# Nanobody substitutions against a bacterial DUF559 domain-containing protein

Target, a bacterial DUF559 domain-containing protein: MTKNKIIPYKPYLKELARELRKNSTIAKVLLWEQIKARRLGFQFHRQVPMDNYIVDFYCHELMLAIEVDGSTHDDEEAVQLDLKRQQKLGNYGVKFLRFEDVDIKNNVENVVKYIEEYIREIE

Starting nanobody (VHH), numbered sequentially along the chain: QVQLVESGGGLVQPGGRLRLSCAASGFTSPILAMQWYRQSPGTERELVAAILLTKGITDYGDSVKGRFTISRDNAKTTVYLEMNSLKPEDTATYYCSAYTSQYLYWGRGTQVTVSS

Folding the sequences together gives this model.
Amino acid sequence: MTKNKIIPYKPYLKELARELRKNSTIAKVLLWEQIKARRLGFQFHRQVPMDNYIVDFYCHELMLAIEVDGSTHDDEEAVQLDLKRQQKLGNYGVKFLRFEDVDIKNNVENVVKYIEEYIREIE
Amino acid sequence: QVQLVESGGGLVQPGGRLRLSCAASGFTSPILAMQWYRQSPGTERELVAAILLTKGITDYGDSVKGRFTISRDNAKTTVYLEMNSLKPEDTATYYCSAYTSQYLYWGRGTQVTVSS
């Protein structure tokens, strides 16, 4: 078992994460029910502060973030800032899987199978 | 349509003061937190100040602590950045951002230039 890397974060994000957990979207609730309590063999946490950001789900042991994307945006600047966010967190060693909200709502079991397969490739 | 609109930027001398405003409109989900970021050409955006709108908890970047103050209006639709003792290194585009349960939103920015 490897020691978990600690990624620093801004203190206000701890309280923001608590608020986000209270206000979870349906897709995030559906996915959390499938991965909580080490159901995939690894401990995931929800709404995890990192640097200046919060990731939707994160496993410290795998350094794996799972993000639920909600909607398509026309805003090129927002897309570029999101790519820079992922790149910055990637510089800490964080790996990303991203899923559309609708794919989770329509078939969460397929999303979970994809996550399980990915975990087998990186563990 | 969701909008974050920054205002109050400009040219000031070192040691000067500015007050930035960011007005939020068109949000269908509650805004949980608002932030100010800044970016100089060729650099990454850095956090300047943040406020959790529900509890009023604030946080600051190390380089601005004690000089800058973030605050909110009573309606929690506008945040302010009071900038005192401005330095040339504070020169940047200042961006407002807002966290909701679904997304982190960004404004278009306002320019602050500190020059003698």

All structures and binding changes here are computed predictions, and none has been checked by measurement.

## Trial 1: L52F and Y103P

The starting design is the first reference. Its L52, in CDR2, packs against target E15 and L16, and its Y103, in CDR3, against target H73. Together, L52F and Y103P are predicted to be strongly unfavorable for binding, and both are dropped. The variant has no reliable binding pose. Phenylalanine may crowd the target helix, or proline may distort CDR3, but their effects cannot be separated.

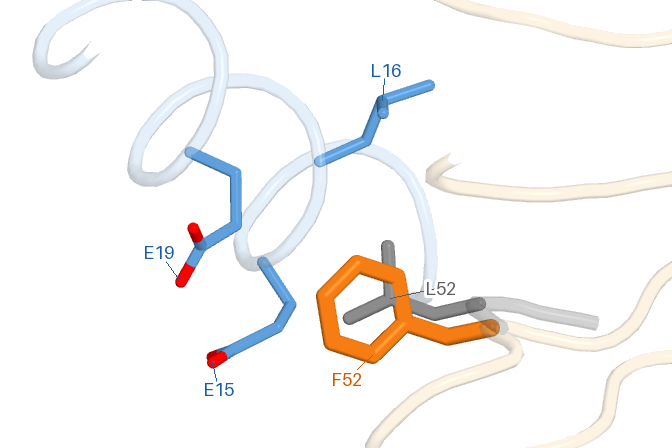
L52F beside target E15, L16 and E19, with the old side chain gray, the new one orange and target residues blue. In every panel, a dashed line is a polar contact in that particular model; the description keeps to bonds found in a majority of the models.

## Trial 2: Q35F

Binder Q35, in CDR1, only grazes target Y12. With Q35F, the modelled association seems to deteriorate sharply, so glutamine stays. No convincing complex emerges. A light contact need not mean spare room, and a rigid aromatic ring may not fit where the flexible, polar glutamine does.

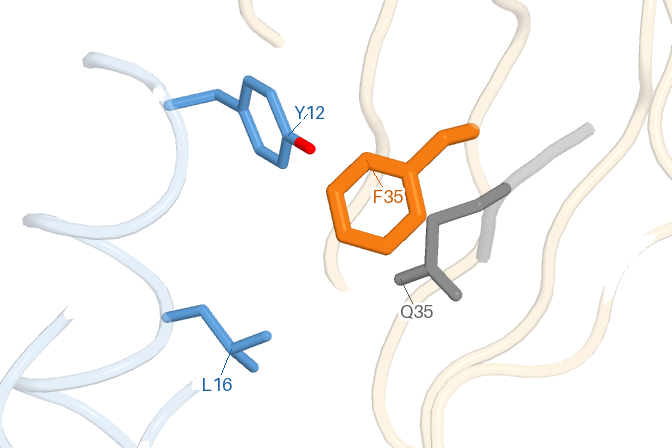
Q35F with target Y12 and L16.

## Trial 3: L104V

Binder L104, in CDR3, rests against target Y53. For the L104V variant, predicted affinity holds steady, and the reference is unchanged. The shorter valine makes no lasting contact. Binder Y37 leaves target N52, while binder Y99 loses its hydrogen bond to the backbone of target I54 and gains packing on L20. The Y53 contact looks dispensable.

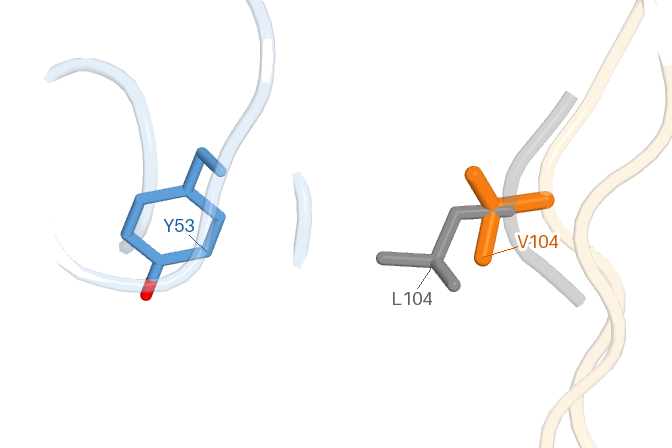
L104V with target Y53.

## Trial 4: T54S and Y99R

Binder T54, in CDR2, brushes target E19. Binder Y99, in CDR3, packs on target L16 and hydrogen-bonds to the backbone of target I54. With the reference as the baseline, T54S and Y99R raise predicted affinity, and the pair becomes part of the new reference.

S54 still only brushes E19. R99 keeps the L16 contact, plausibly through its aliphatic stem, but not the hydrogen bond. Binder D62 gains a salt bridge with target K10, while binder Y37 and L104 release target N52 and Y53. The binder may be settling toward K10, though neither substitution can take the credit alone.

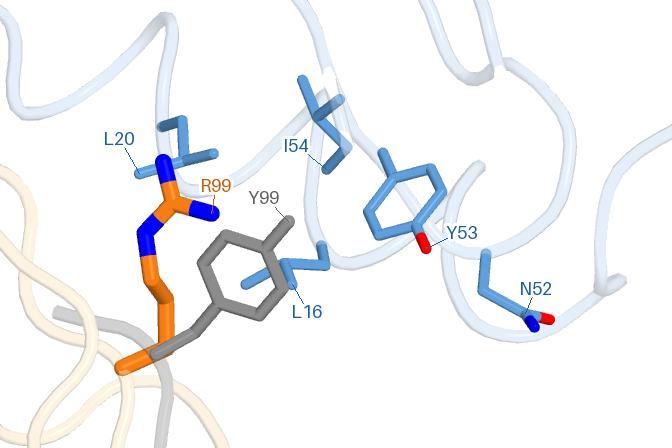
Y99R with target L16, L20, N52, Y53 and I54.

## Trial 5: L52P

Binder L52 now lies across E15, L16 and E19 on the target helix. L52P is predicted to be highly unfavorable for binding and is discarded. The complex cannot be placed with confidence. Proline removes leucine's hydrophobic reach and restricts the backbone, either of which could spoil the fit of CDR2.

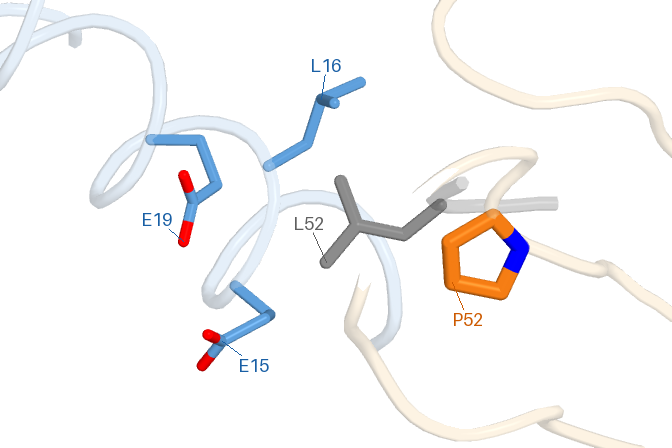
L52P with target E15, L16 and E19.

## Trial 6: D59E

Binder D59, in CDR2, packs against target K10 and Y12 and hydrogen-bonds to the Y12 backbone. With D59E, the computed association seems to deteriorate, so aspartate stays.

Glutamate keeps the packing but loses that hydrogen bond. Binder Y60's backbone hydrogen bond and D62's salt bridge to K10 also go, and a new bond from binder Y103 to the target T72 backbone does not compensate. The charge is unchanged, so the extra methylene probably misplaces the carboxylate.

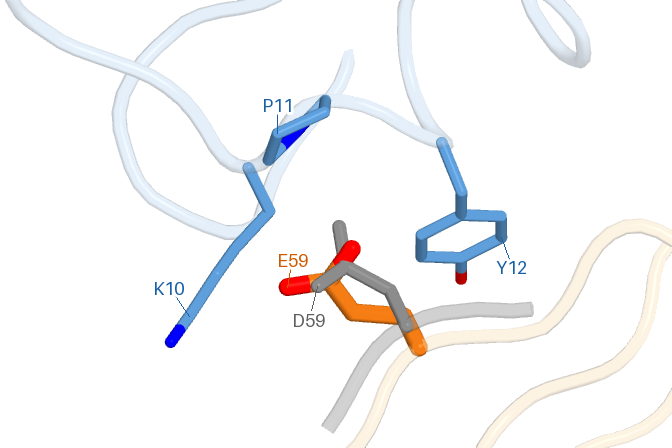
D59E with target K10, P11 and Y12.

## Trial 7: Q35R and D59G

Binder Q35 lightly touches target Y12, while binder D59 packs on K10 and Y12 and bonds to the Y12 backbone. For the variant with Q35R and D59G, predicted affinity declines steeply, and neither is kept. No dependable pose remains. Glycine deletes the hydrogen-bonding carboxylate and arginine adds bulk and charge near Y12, so either could be responsible.

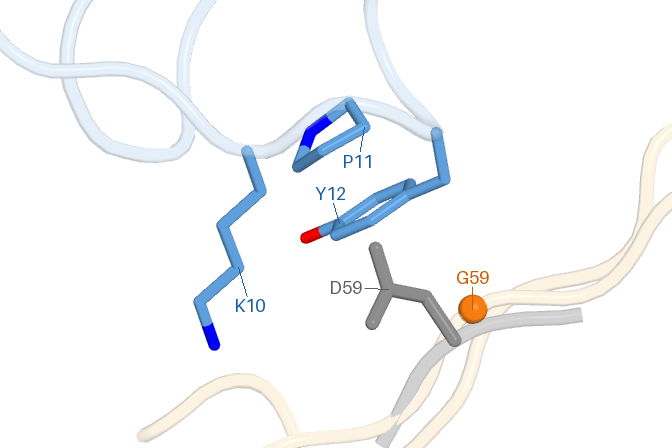
D59G with target K10, P11 and Y12.

## Trial 8: R99H

Binder R99 packs against target L16. Relative to the reference, R99H lowers predicted affinity, so arginine remains. Histidine touches L20 as well as L16, and binder D59 picks up target P11, but the salt bridge from binder D62 to K10 disappears. That bridge is also absent in the tyrosine-bearing start, so arginine may suit a pose that allows it.

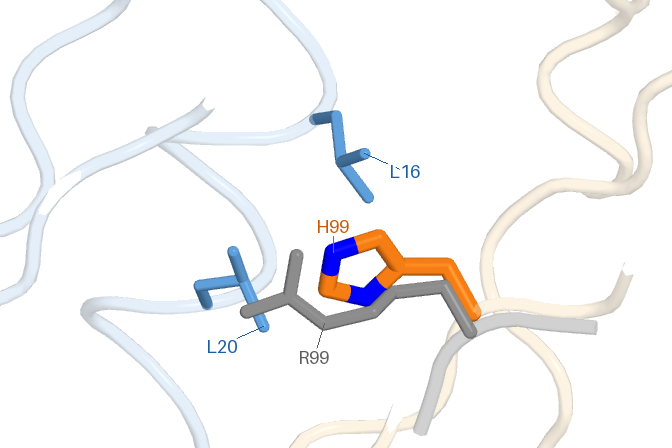
R99H with target L16 and L20.

## Trial 9: T100Y

Binder T100, in CDR3, makes only glancing contact with target L20. T100Y is predicted to be unfavorable for binding and is not kept.

Tyrosine finds no stable partner, and the neighboring S101 loses its packing on target N23 and its backbone hydrogen bond to K28. Binder L47, I57 and D59 gain contacts with target N52, Y12 and P11, respectively, without making up the loss. Threonine may matter mainly for shaping CDR3.

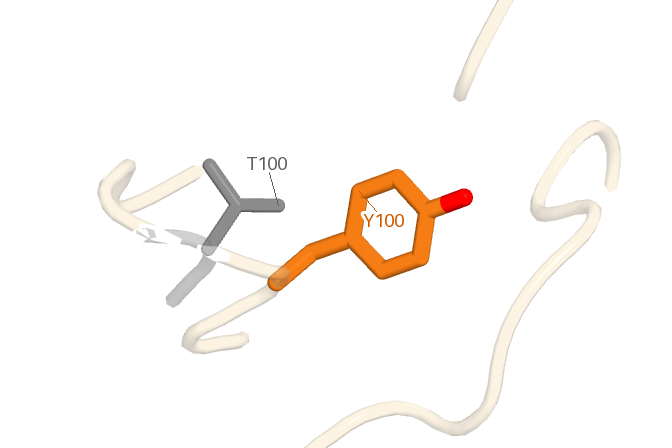
T100Y, with no target residue near enough to be drawn.

## Trial 10: I57L

Binder I57, in CDR2, sits against target E15. With I57L, the modelled association seems to hold, and the reference keeps isoleucine. Leucine reaches Y12 as well as E15, and hydrogen bonds appear from binder Q35 to Y12 and from binder S54 to target E19. These bring no clear benefit, and either aliphatic isomer appears to serve.

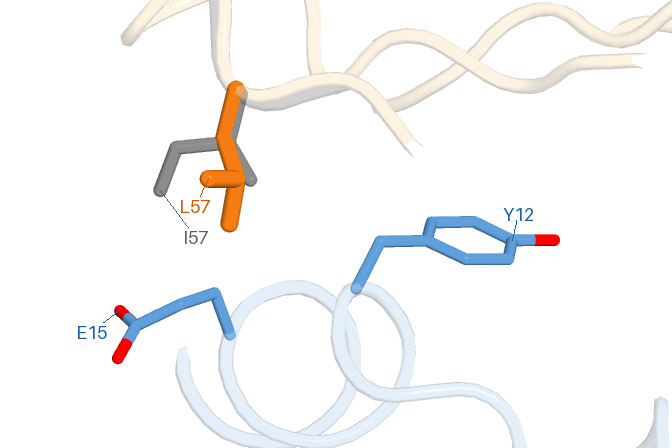
I57L with target Y12 and E15.

## Trial 11: L32N

Binder L32, in CDR1, covers target L16, E19 and L20. For the L32N variant, predicted affinity declines, so it is set aside.

Asparagine keeps L16 and hydrogen-bonds to E19 but loses L20. Binder Q35 and S54 again bond to Y12 and E19, and binder L47 meets target N52. Exposed hydrogen bonds compete with water, so they probably repay little of the lost hydrophobic cover.

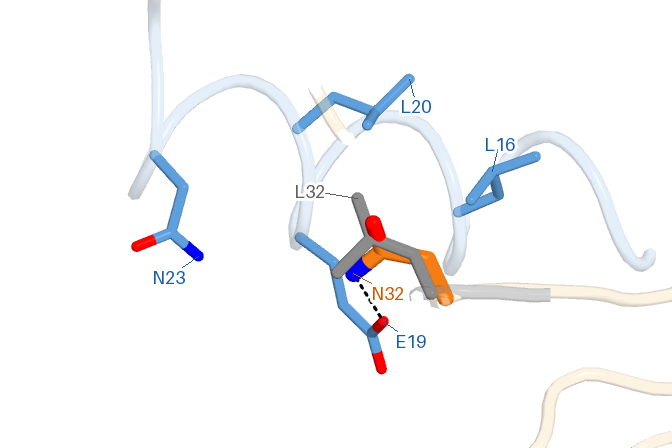
L32N with target L16, E19, L20 and N23.

## Trial 12: S54D

Binder S54 sits at the edge of contact with target E19. Against the reference, S54D keeps predicted affinity at baseline and is not adopted. Aspartate has no persistent target contact. It may avoid repulsion from the glutamate by facing solvent.

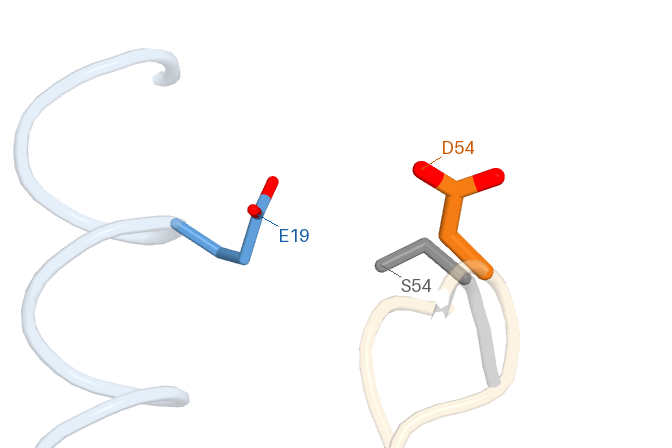
S54D with target E19.

## Trial 13: Q102S

Binder Q102, in CDR3, packs against T25 in a target loop. Q102S is predicted to be neutral for binding, and the reference stands. The smaller serine merely skims T25 and K28, which suggests that glutamine's packing contributes little.

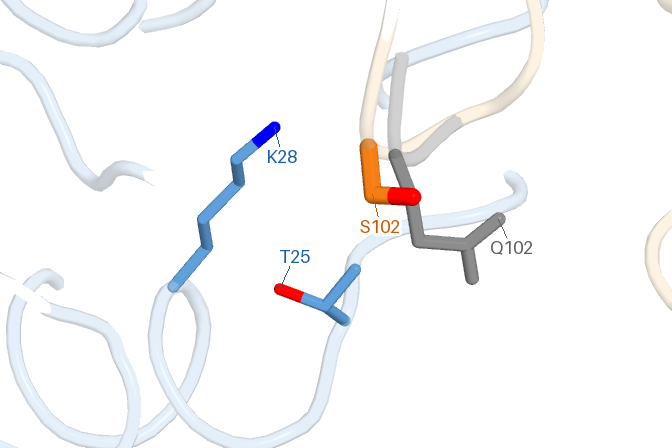
Q102S with target T25 and K28.

## Trial 14: D59V

Binder D59 lies against target K10 and Y12, hydrogen-bonded to the Y12 backbone. With D59V, the computed association seems to deteriorate severely, and the substitution is rejected. No credible pose is found. Valine is close to aspartate in size but has neither its charge nor a side-chain hydrogen-bond acceptor. Taken with D59E, this suggests the site needs both the right polarity and the right length.

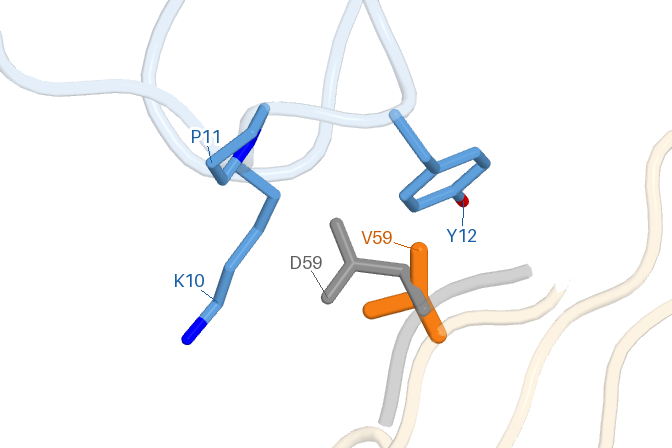
D59V with target K10, P11 and Y12.

## Trial 15: Y103S

In the current reference, binder Y103 only grazes target S71 and A78. For the Y103S variant, predicted affinity holds steady, and the reference is retained. Serine makes no regular contact, and binder Q102 slips off target T25. The aromatic ring seems unnecessary, and the T25 contact again looks expendable.

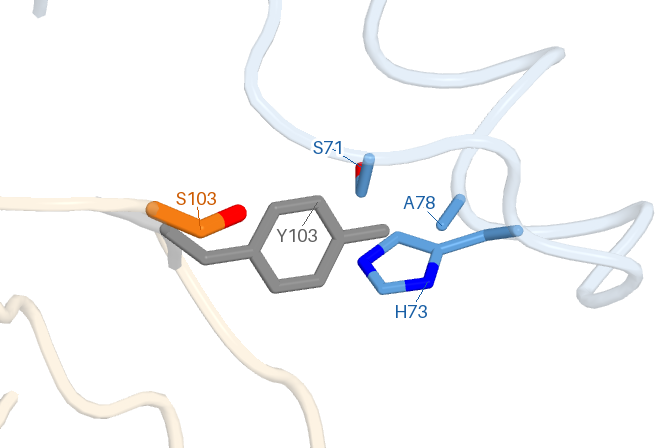
Y103S with target S71, H73 and A78.

## Trial 16: T100V

Binder T100 is only just within reach of target L20. Compared with the reference, T100V greatly lowers predicted affinity, so threonine stays.

Valine has no stable target contact. As with T100Y, binder S101 loses its hold on target N23 and K28, and here binder L32 also leaves E19. Valine has nearly threonine's shape, so the missing hydroxyl may be what supports the loop. Tyrosine's hydroxyl would lie too far out to replace it, though the contacts do not explain why valine fares worse still.

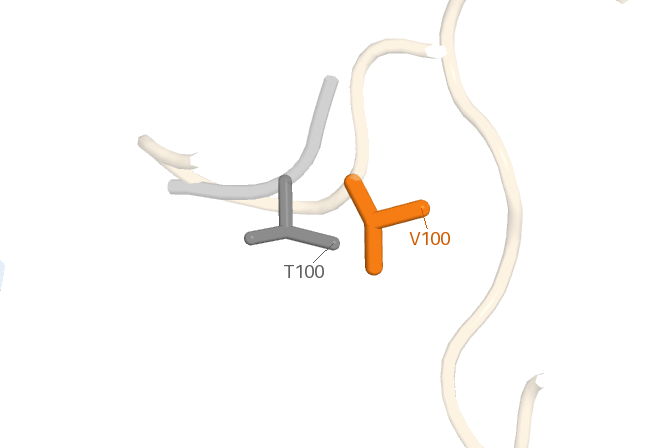
T100V, with no target residue close enough to show.

## Trial 17: A50G

Binder A50, in CDR2, packs its methyl group against target Y12. A50G is predicted to be unfavorable for binding and is dropped.

Glycine hardly reaches Y12. Binder L32 loses target E19 and binder D62 loses its bridge to K10, although binder Q35 bonds to Y12 and binder E44 pairs with target K88. Removing the methyl probably leaves a gap beside the tyrosine and may loosen the backbone.

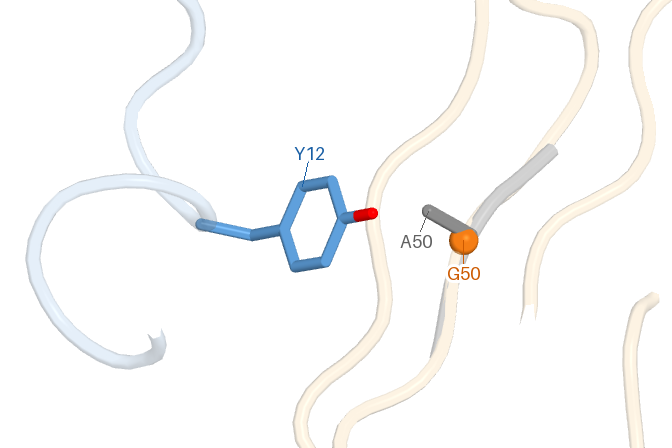
A50G with target Y12.

## Trial 18: L32F

Binder L32 packs across target L16, E19 and L20. With L32F, the modelled association seems to improve, and this variant becomes the reference.

Phenylalanine gives up L16, keeps E19 and L20, and extends to N23, which binder S101 stops packing against. The hydrogen bonds from binder Q35 to Y12 and S54 to E19 appear, but they also accompanied I57L and L32N without a gain. The likelier reason is broader nonpolar cover at the end of the helix, which fits asparagine ranking below leucine and phenylalanine above it.

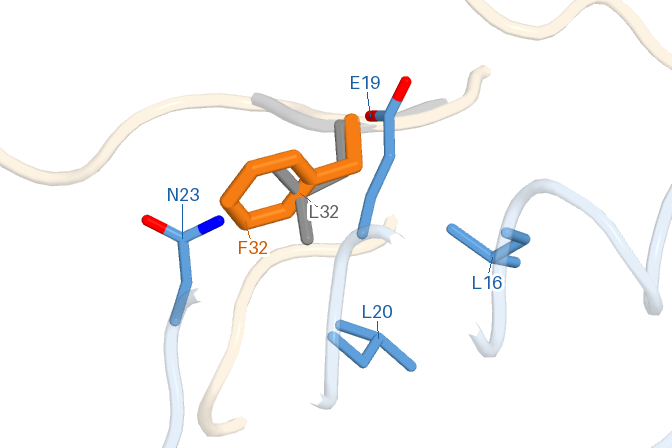
L32F with target L16, E19, L20 and N23.

## Trial 19: S54R

Binder S54 now hydrogen-bonds to target E19. For the S54R variant, predicted affinity improves, and the substitution is carried forward.

Arginine only brushes E19 and forms no salt bridge, while binder L52 gains packing on target Y12. A positive charge near target E15 and E19 might help at a distance, but S54D carried no clear penalty on the earlier reference, so charge alone is a doubtful explanation. The contacts leave the cause uncertain.

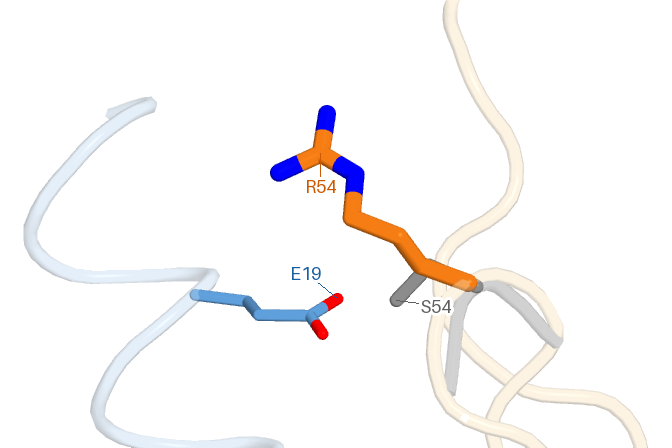
S54R with target E19.

## The best design and what the target wants

The best design carries L32F, T54R (by way of serine) and Y99R. It has a confidently modelled interface and is predicted to bind far better than the start.

Final sequence: QVQLVESGGGLVQPGGRLRLSCAASGFTSPIFAMQWYRQSPGTERELVAAILLRKGITDYGDSVKGRFTISRDNAKTTVYLEMNSLKPEDTATYYCSARTSQYLYWGRGTQVTVSS

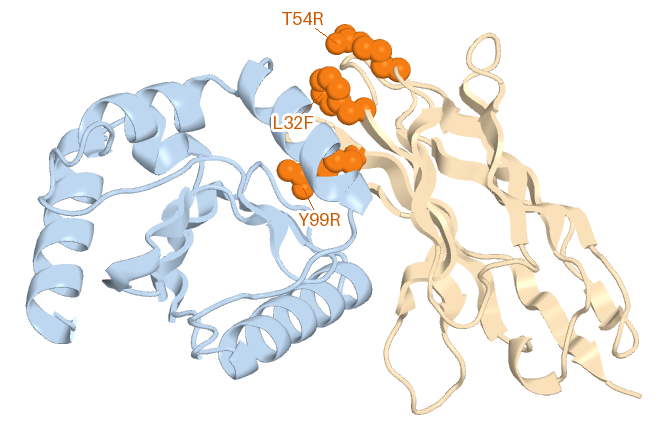
The whole final complex, with the target pale blue, the binder pale orange and the side chains that differ from the start as orange spheres.

The predictions favor a binder that covers the target's helical face from Y12 to L20 and grips the preceding K10. That means a large hydrophobic residue at binder position 32, with phenylalanine the best tried, plus alanine at 50 and leucine at 52. Aspartate at 59 bonds to the Y12 backbone and, in the final model, forms a salt bridge with K10. Glutamine at 35 offers Y12 a hydrogen bond. Binder K55 pairs with target E15, and binder R45 and W106 engage target E77 and L81, though these positions were never varied.

In CDR3, the predictions favor threonine at 100, apparently to hold S101 against target N23 and K28. Arginine is preferred to histidine at 99, despite lying near the like-charged K28, and is also the preferred residue at 54. Positions 57 and 102 to 104 tolerate the single substitutions tried.

The changes to avoid, on these predictions, are a polar residue such as asparagine at 32, an aromatic ring at 35, glycine at 50, proline at 52, a longer or nonpolar side chain at 59, and replacing T100, even with the similarly shaped valine.